# An antibody Fv against a Mesorhizobium XRE family regulator

The starting design is an antibody Fv lying across helices of an XRE family transcriptional regulator from an unclassified Mesorhizobium.

Target: MQSTDIIDTVNAVLRSTRTRQRELAEFCRVTQGHVSKVLSRKVPPSAGLEADLADWLVKADSTATASGSELEEAMSRLRNAPEEHRMHILHILNNLSALV

Starting design: VH: DVQLQESGPSLVKPSQTLSLTCSVTGDSVSRRLWSWIRKFPGNRLEYMGFVYFLGYTHYNPSLKSRISITRDTSKNQYYLDLNSVTTEDTATYYCANGQYAYWGQGTLVTVSA VL: DIVLTQSPATLSVTPGNSVSLSCRASQSVDIDLHWYQQKSHESPRLLIKYAENLLSGIPSRFSGSGSGTDFTLSINSVETEDFGMYFCQQDTTNSRTFGGGTKLEIK

Computed backbone of the complex, before any changes:
């Protein structure tokens, strides 16, 4: 296995972060229809789009820092937070969950 | 917490391959973006490349013909190979996560005959 | 490639005084500009992400500003532990370039 294809990687990251193709298309400044064709391998990405997809992967990793084990660790810290802060923390979590 | 540690030789001869290992604890090599950066004498920092989800790699264009970054998910390690080194590759080599929030301690590699 | 030019190269300051460090990009990096501190014999330490966002555990005397091509790291009332190298870094392309650094030293 020489290297992983960028299309496979982008598709897997979209799934794991639950990111919509529209958001990726906006990042890459192309239409969602074009992104859909590229991600389904109906058309190859241009060199420019391929670079934008790679840039997006870096950004997706940054936003994913709160997922997986880091998210679980953060939730544990929140459960152990001082009682005077718990209602404020709960409101923040509710606001964040509304974004998904 | 995430910890990274570089290991490998401190001296490499010109024309040889510089090979380094980064050992990661506290997070998974298989799920995150992991980077190599180097610092030259004179304090210049250079991004070298990263390995990411499913083994996807990206390299600094200035190094593209000489660099290879690989990983072993069962050992939770990732690796740097830099081929055909010269004395200009003498630097302190760091592994770091994708956000550069966690860095290894760095390892000085001297390229000398 | 995007070039990040930091100025001044060296900045001498008496502790207690405030300073500003400049980072200029050769083309717009929007807000994808980050600041690092590196003291002697230590690894770089991330201070600020996305131009203005101070990381947890970094003293509030540090702040960042700017967007596009011109960015500033400010240290209000410099303390002796703040001396060292400061680097900016951009993430708008996969080149992920660093500035040349500013050395902050005691006057």
């Amino acid at each position: 296995m020489q290297s992983t294809d960028i299309i496979d990687t982008v598709n897997a990251v979209l799934r794991s972060t639950r990111t919509r193709q529209r958001e990726l298309a906006e990042f890459c400044r192309v239409t969602q229809g074009h992104v859909s064709k590229v991600l389904s391998r109906k058309v190859p990405p241009s060199a420019g789009l391929e670079a934008d997809l790679a840039d997006w992967l870096v950004k997706a990793d940054s936003t994913a820092t709160a997922s997986g084990s880091e998210l679980e660790e953060a939730m544990s810290r929140l459960r152990n937070a001082p009682e005077e802060h718990r209602m404020h923390i709960l409101h923040i979590l509710n606001n964040l969950s509304a974004l998904v | 917490d995430v910890q990274l540690q570089e290991s490998g030789p401190s001296l490499v001869k010109p024309s040889q391959t510089l090979s380094l290992t980064c050992s990661v604890t506290g997070d998974s090599v298989s799920r995150r973006l992991w980077s190599w950066i180097r610092k030259f004498p004179g304090n210049r920092l250079e991004y070298m490349g990263f390995v990411y989800f499913l083994g996807y790699t990206h390299y600094n264009p200035s190094l593209k013909s000489r660099i290879s970054i690989t990983r072993d998910t069962s050992k939770n390690q990732y690796y740097l190979d830099l081929n055909s080194v010269t004395t200009e590759d003498t630097a302190t080599y760091y592994c770091a996560n994708g956000q550069y929030a966690y860095w290894g301690q760095g390892t000085l590699v001297t390229v000398s005959a | 490639d995007i070039v990040l030019t930091q100025s001044p190269a060296t900045l001498s300051v008496t502790p207690g005084n405030s300073v500003s460090l400049s980072c200029r990009a050769s083309q717009s990096v929007d807000i994808d500009l980050h600041w690092y501190q590196q003291k002697s014999h230590e690894s770089p330490r991330l201070l600020i992400k996305y131009a203005e966002n101070l990381l947890s555990g970094i003293p509030s005397r540090f702040s960042g500003s700017g967007s596009g091509t011109d960015f500033t790291l400010s240290i209000n009332s410099v303390e002796t532990e703040d001396f060292g190298m400061y680097f900016c870094q951009q993430d708008t392309t996969n080149s992920r370039t660093f500035g040349g650094g500013t050395k902050l030293e005691i006057k």

Numbering runs sequentially along each chain, with no antibody scheme. Heavy-chain Tyr52, Phe53, Leu54 and Tyr56 cover a patch including target Thr9, Val13 and Leu57. Heavy-chain Leu33 and Phe50 meet target Val58. Salt bridges join heavy-chain Arg32 to target Asp61 and light-chain Asp32 to target Lys59.

However plausible they look, all structures and binding effects here are computed, not measured. Each mutant is compared with the parent, the best design so far.

## The region around target Asp61

Q: Does heavy-chain Gly98→Arg lose predicted affinity?

A: No, it is about preserved, and the parent stays. Glycine grazes target Asp61; arginine reaches further without gripping. The pose shifts, trading contacts elsewhere.

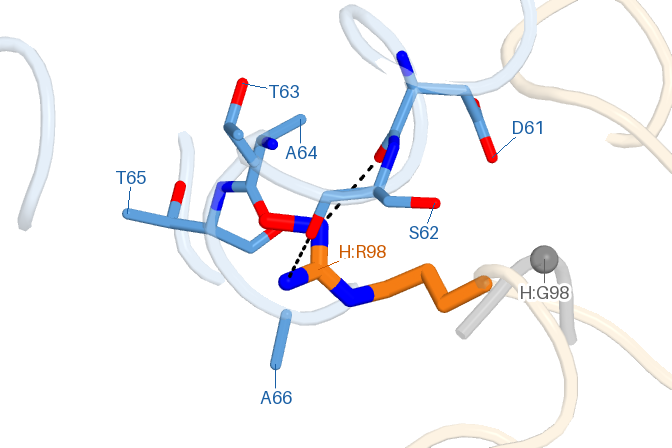
Heavy-chain Gly98→Arg near target Asp61 and Thr65, with the old side chain gray, the new orange and target residues blue. Each close-up shows one of several predicted models, with close polar atoms joined by dashes; the text follows the consensus of the predictions, so the two can differ.

Q: Is modelled binding worse or better with heavy-chain Leu33→Lys?

A: Worse. Leucine rests against target Val58 and Asp61, and the mutant cannot be placed reliably. A charge may be unwelcome beside the nonpolar valine.

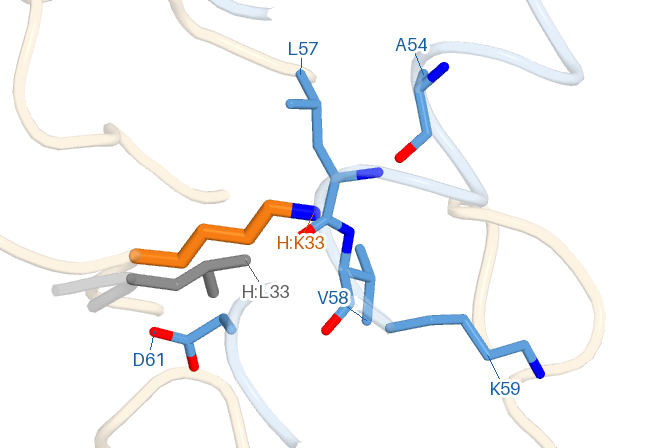
Heavy-chain Leu33→Lys laid onto the parent's pose, near target Val58 and Asp61.

Q: Would skipping heavy-chain Leu33→Trp with light-chain Thr93→Phe and Asn94→Ser mean missing a better binder?

A: No, predicted binding declines, again without a trustworthy pose. Tryptophan may crowd leucine's site, but the light-chain mutations beside target Asp55 could also be responsible.

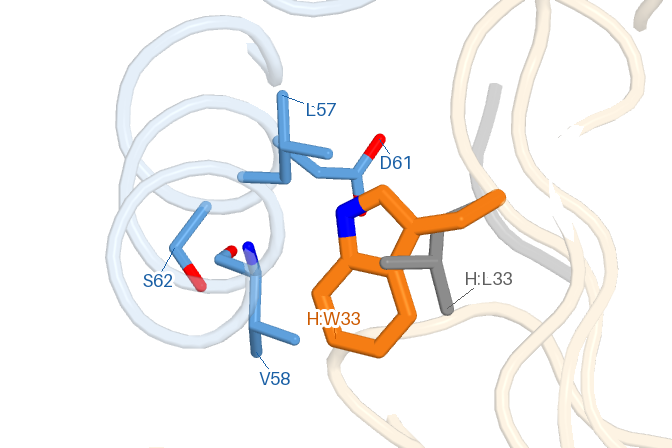
Heavy-chain Leu33→Trp laid onto the parent's pose, near target Val58 and Asp61.

## The CDR-H2 and CDR-L3 loops

Q: Does heavy-chain Leu54→Thr with light-chain Thr93→Lys leave binding intact?

A: Yes, the prediction improves greatly, making this the parent. Leucine lay against target Thr4 and Ala12; threonine instead hydrogen-bonds to target Thr9, a polar match. Lys93 bonds through its backbone to target Asp55. The pose shifts, bonding heavy-chain Tyr52 to the target Leu57 backbone and breaking heavy-chain Arg32's salt bridge. Neither mutation can take sole credit.

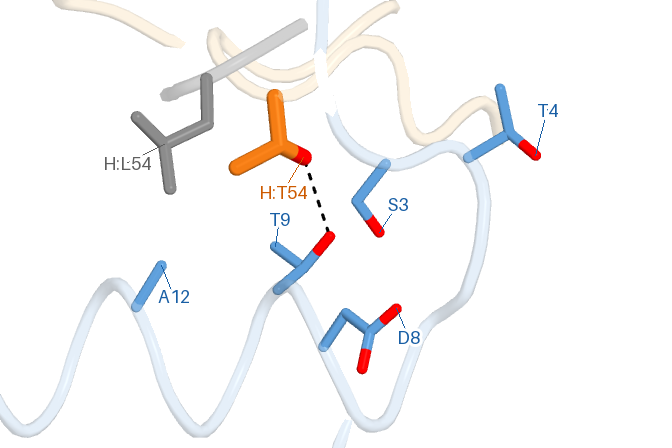
Heavy-chain Leu54→Thr near target Thr4, Thr9 and Ala12.

Q: Does heavy-chain Tyr52→Asn with light-chain Ser95→Gly lose predicted affinity?

A: Yes. Tyrosine covers target Thr9, Val13 and Leu57, while the shorter asparagine scarcely reaches them. Gly95 gains a backbone bond to target Asp55, but light-chain Lys93 loses its own. Losing the ring probably matters.

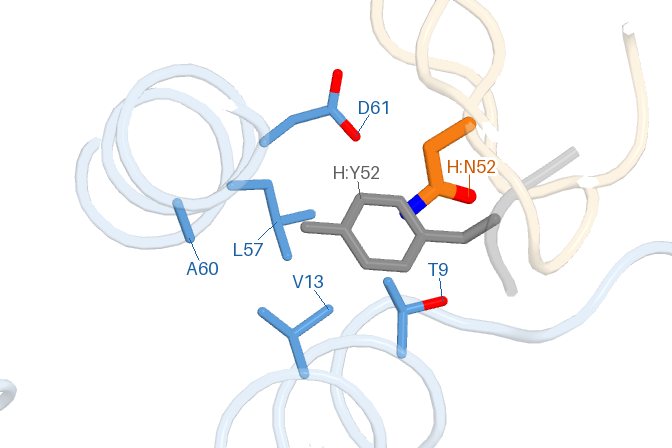
Heavy-chain Tyr52→Asn near target Thr9, Val13 and Leu57.

Q: Is modelled binding worse or better with heavy-chain Tyr52→Trp and Gly98→Arg?

A: Worse. Tryptophan covers the patch but loses tyrosine's bond to target Leu57, and Arg98 makes only glancing contact. Heavy-chain Arg32 regains its salt bridge, while heavy-chain Leu33 leaves target Val58. Ring size alone seems insufficient.

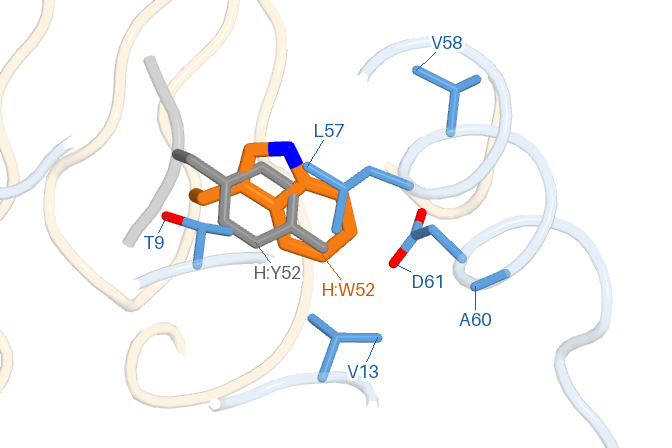
Heavy-chain Tyr52→Trp near target Val13, Leu57 and Asp61.

Q: Would skipping light-chain Asn94→Val mean missing a better binder?

A: Yes, it is predicted to bind better and becomes the parent. Asparagine touched target Ala51; valine nestles against target Ala54 and Val58, keeping the backbone bond to Asp55. Nonpolar surfaces likely suit each other here. As the pose shifts, light-chain Lys93 exchanges its backbone bond for a salt bridge with target Asp55.

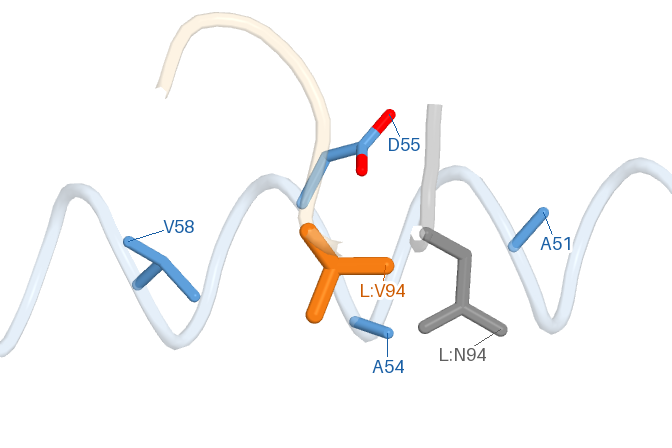
Light-chain Asn94→Val near target Ala54, Asp55 and Val58.

Q: Does heavy-chain Gly26→Arg with Tyr52→Arg leave binding intact?

A: No, the prediction is much worse, with no dependable pose. Gly26 had no stable target contact, so suspicion falls on replacing tyrosine with a charge over a largely nonpolar patch.

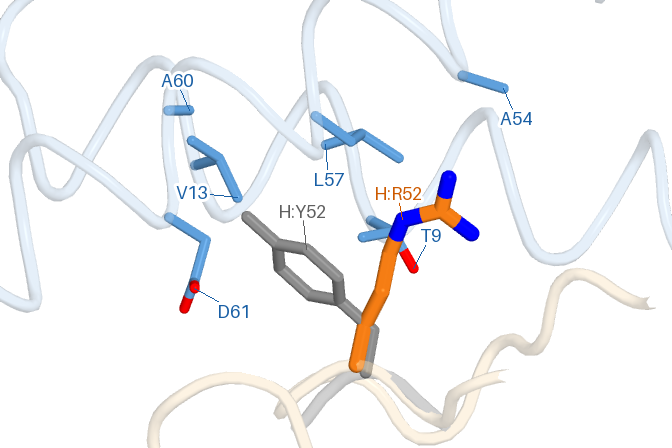
Heavy-chain Tyr52→Arg laid onto the parent's pose, near target Val13 and Leu57.

Q: Does heavy-chain Phe53→Tyr with light-chain Asp91→Glu and Thr92→Leu lose predicted affinity?

A: No, it gains affinity and becomes the parent. Tyr53 keeps the contact with target Val13, and Leu92 remains peripheral. Where aspartate hardly reached, the longer Glu91 lies against target Val58 and hydrogen-bonds to Ser62 and, through its backbone, Lys59. Heavy-chain Arg32 also bonds to target Thr65. Extra reach may explain the gain, though no mutation is isolated.

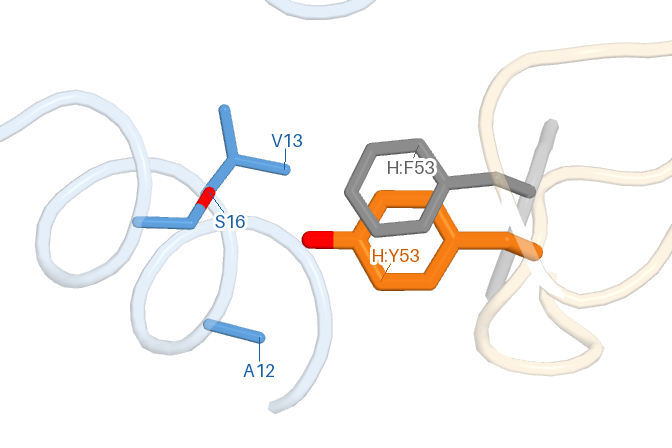
Heavy-chain Phe53→Tyr near target Ala12, Val13 and Ser16.

## The surface around target Val58 and Ser62

Q: Is modelled binding worse or better with heavy-chain Gln99→Arg?

A: Neither, so the parent stays. Glutamine lies on target Ser62 and Thr65; arginine moves to Val58 and bonds to the Lys59 backbone. Light-chain Glu91 loses its bond to target Ser62, and the exchanges apparently balance.

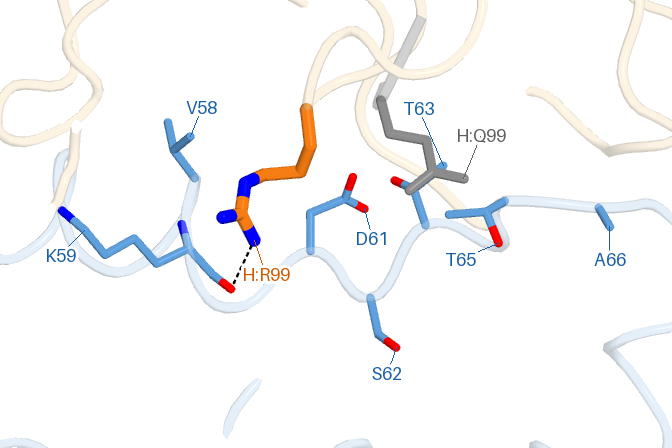
Heavy-chain Gln99→Arg near target Val58, Lys59 and Ser62.

Q: Would skipping heavy-chain Gln99→Arg with light-chain Arg96→Thr mean missing a better binder?

A: No, predicted binding falls sharply. Arg99 alone was neutral, implicating Thr96 or the combination. Arg96 only brushes target Val58, yet in this mutant light-chain Glu91 loses both Val58 and Ser62. Perhaps Arg96 holds its neighbor in position.

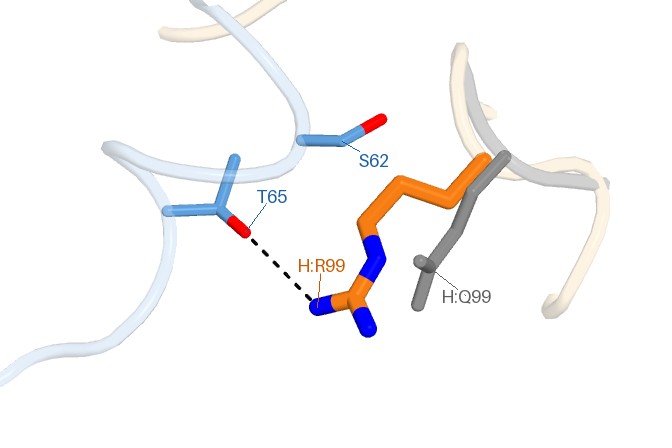
Heavy-chain Gln99→Arg near target Ser62 and Thr65, with the parent laid onto the new pose.

Q: Does heavy-chain Phe50→Leu with Tyr56→Phe leave binding intact?

A: No, the prediction is far poorer. Phe56 retains target Ile6, Thr9 and Leu57, but Leu50 scarcely reaches Val58, and heavy-chain Thr54 loses its backbone bond to target Thr4. The smaller residue at 50 is suspect, though the missing hydroxyl may contribute.

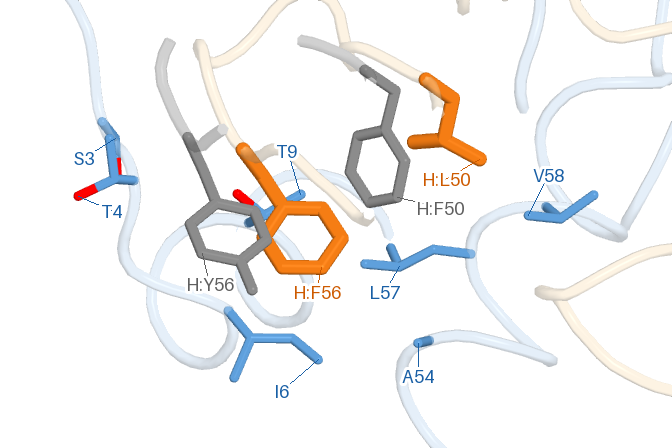
Heavy-chain Phe50→Leu and Tyr56→Phe near target Ile6, Thr9, Leu57 and Val58.

Q: Does heavy-chain Phe50→Ile with light-chain Glu91→Val lose predicted affinity?

A: Yes, a great deal. Isoleucine just skims target Val58, and the short Val91 loses glutamate's contacts. Being nonpolar probably helps little when a side chain cannot reach.

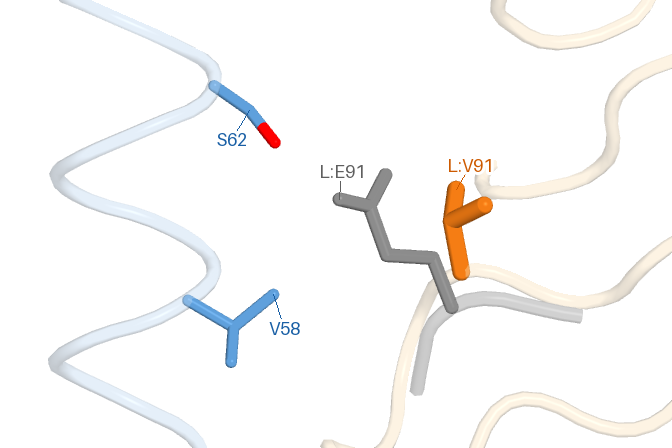
Light-chain Glu91→Val near target Val58 and Ser62.

## The flanking loops and their neighbors

Q: Is modelled binding worse or better with heavy-chain Tyr53→Ala and light-chain Asp32→Lys?

A: Worse. Alanine gives up the ring's contact with target Val13, and lysine turns the salt bridge with target Lys59 into a meeting of like charges. Either could hurt.

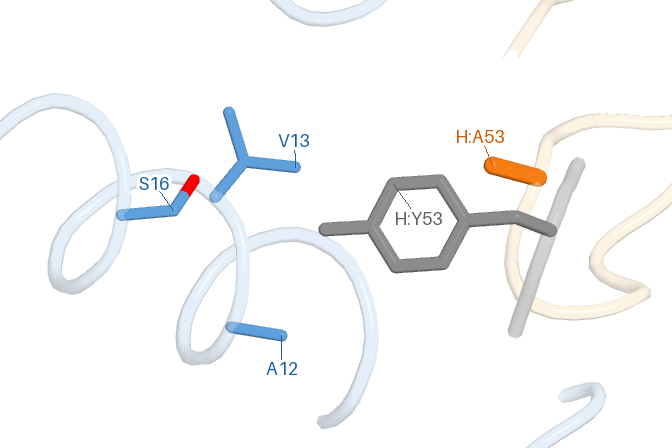
Heavy-chain Tyr53→Ala near target Ala12, Val13 and Ser16.

Q: Would skipping heavy-chain Arg32→Pro, Tyr53→Asn and Gly55→Pro mean missing a better binder?

A: No, predicted binding drops steeply. Pro32 touches target Asp61 but loses the Thr65 bond, Asn53 leaves target Val13, and position 55 remains peripheral. The prolines may also strain their loops.

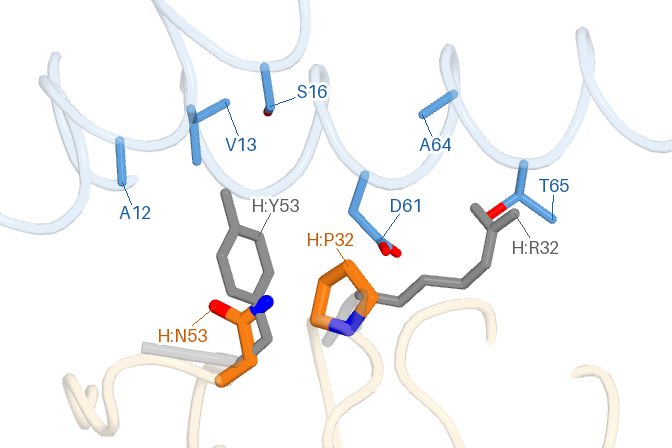
Heavy-chain Arg32→Pro and Tyr53→Asn near target Val13, Asp61 and Thr65.

Q: Does heavy-chain Asn97→Asp with Gly98→Arg leave binding intact?

A: No, the prediction is much worse and the pose uncertain. Neither original residue grips the target, so contacts do not explain this. Arg98 was tolerated in an earlier parent, which tentatively implicates Asp97 or the pairing.

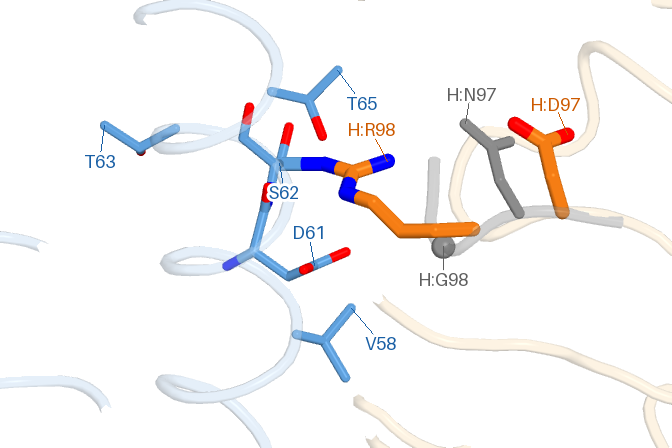
Heavy-chain Asn97→Asp and Gly98→Arg near target Asp61 and Ser62.

Q: Does heavy-chain Leu33→Val with light-chain Arg96→Lys lose predicted affinity?

A: Yes, heavily. Valine keeps target Asp61 but misses Val58. Lys96 still brushes that valine, yet light-chain Glu91 again loses target Val58 and Ser62. Positive charge alone may not replace arginine.

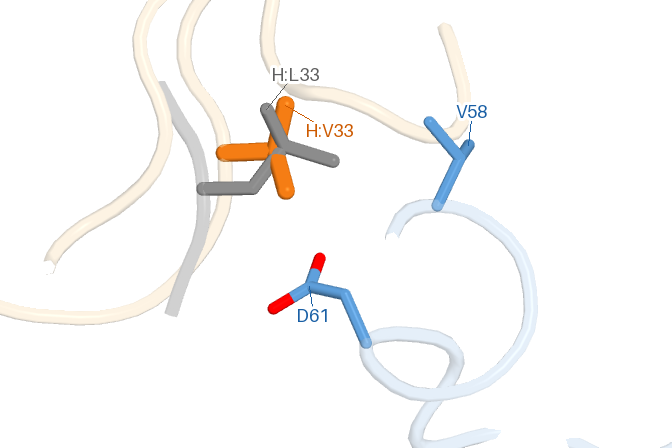
Heavy-chain Leu33→Val near target Val58 and Asp61.

Q: Is modelled binding worse or better with light-chain Lys49→Arg and Glu91→Gln?

A: About the same, and the parent stays. Position 49 loses a faint contact with target Ser62. Gln91 loses glutamate's hydrogen bonds but keeps target Val58, suggesting that reach matters more than charge.

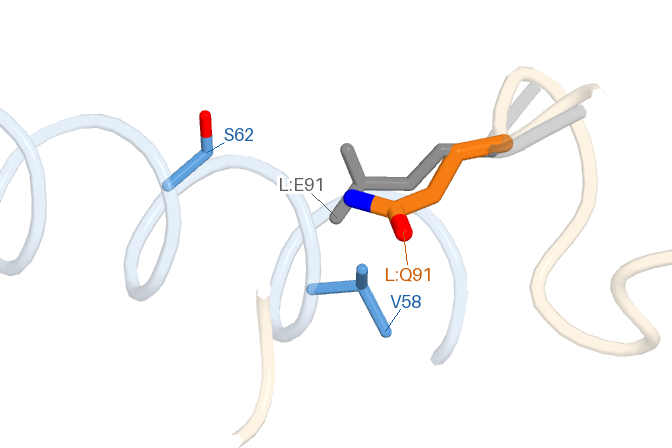
Light-chain Glu91→Gln near target Val58 and Ser62.

## The whole interface

The best design carries heavy-chain Phe53→Tyr and Leu54→Thr with light-chain Asp91→Glu, Thr92→Leu, Thr93→Lys and Asn94→Val. It is predicted to bind far better than the start, with moderate confidence in its interface.

Final design: VH: DVQLQESGPSLVKPSQTLSLTCSVTGDSVSRRLWSWIRKFPGNRLEYMGFVYYTGYTHYNPSLKSRISITRDTSKNQYYLDLNSVTTEDTATYYCANGQYAYWGQGTLVTVSA VL: DIVLTQSPATLSVTPGNSVSLSCRASQSVDIDLHWYQQKSHESPRLLIKYAENLLSGIPSRFSGSGSGTDFTLSINSVETEDFGMYFCQQELKVSRTFGGGTKLEIK

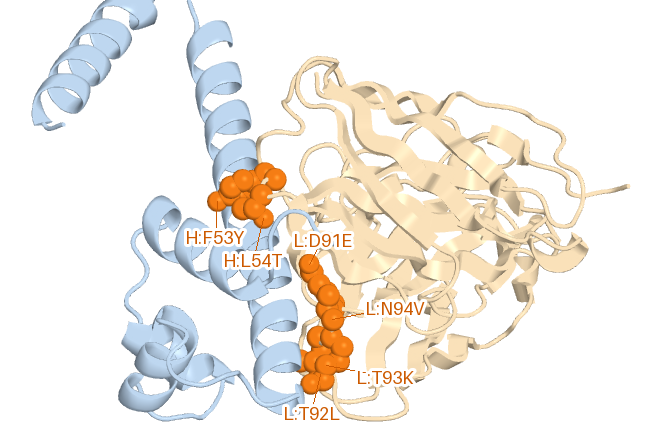
The final complex, with the target pale blue, the binder pale orange and changed side chains as orange spheres.

The predictions favor enclosing target Val58 with heavy-chain Leu33 and Phe50, light-chain Val94, and a long side chain, glutamate or glutamine, at light-chain 91, apparently supported by light-chain Arg96. Over target Thr9, Val13 and Leu57, they favor heavy-chain Tyr52, rings at 53 and 56, and a small hydrogen-bonding residue at 54. Light-chain Asp32 and Lys93 supply opposite charges to target Lys59 and Asp55.

Although much of the evidence comes from combined mutations, the predictions advise against shortening the side chains around target Val58, placing charges at heavy-chain 33 or 52, removing the ring at heavy-chain 53, or facing target Lys59 with another lysine.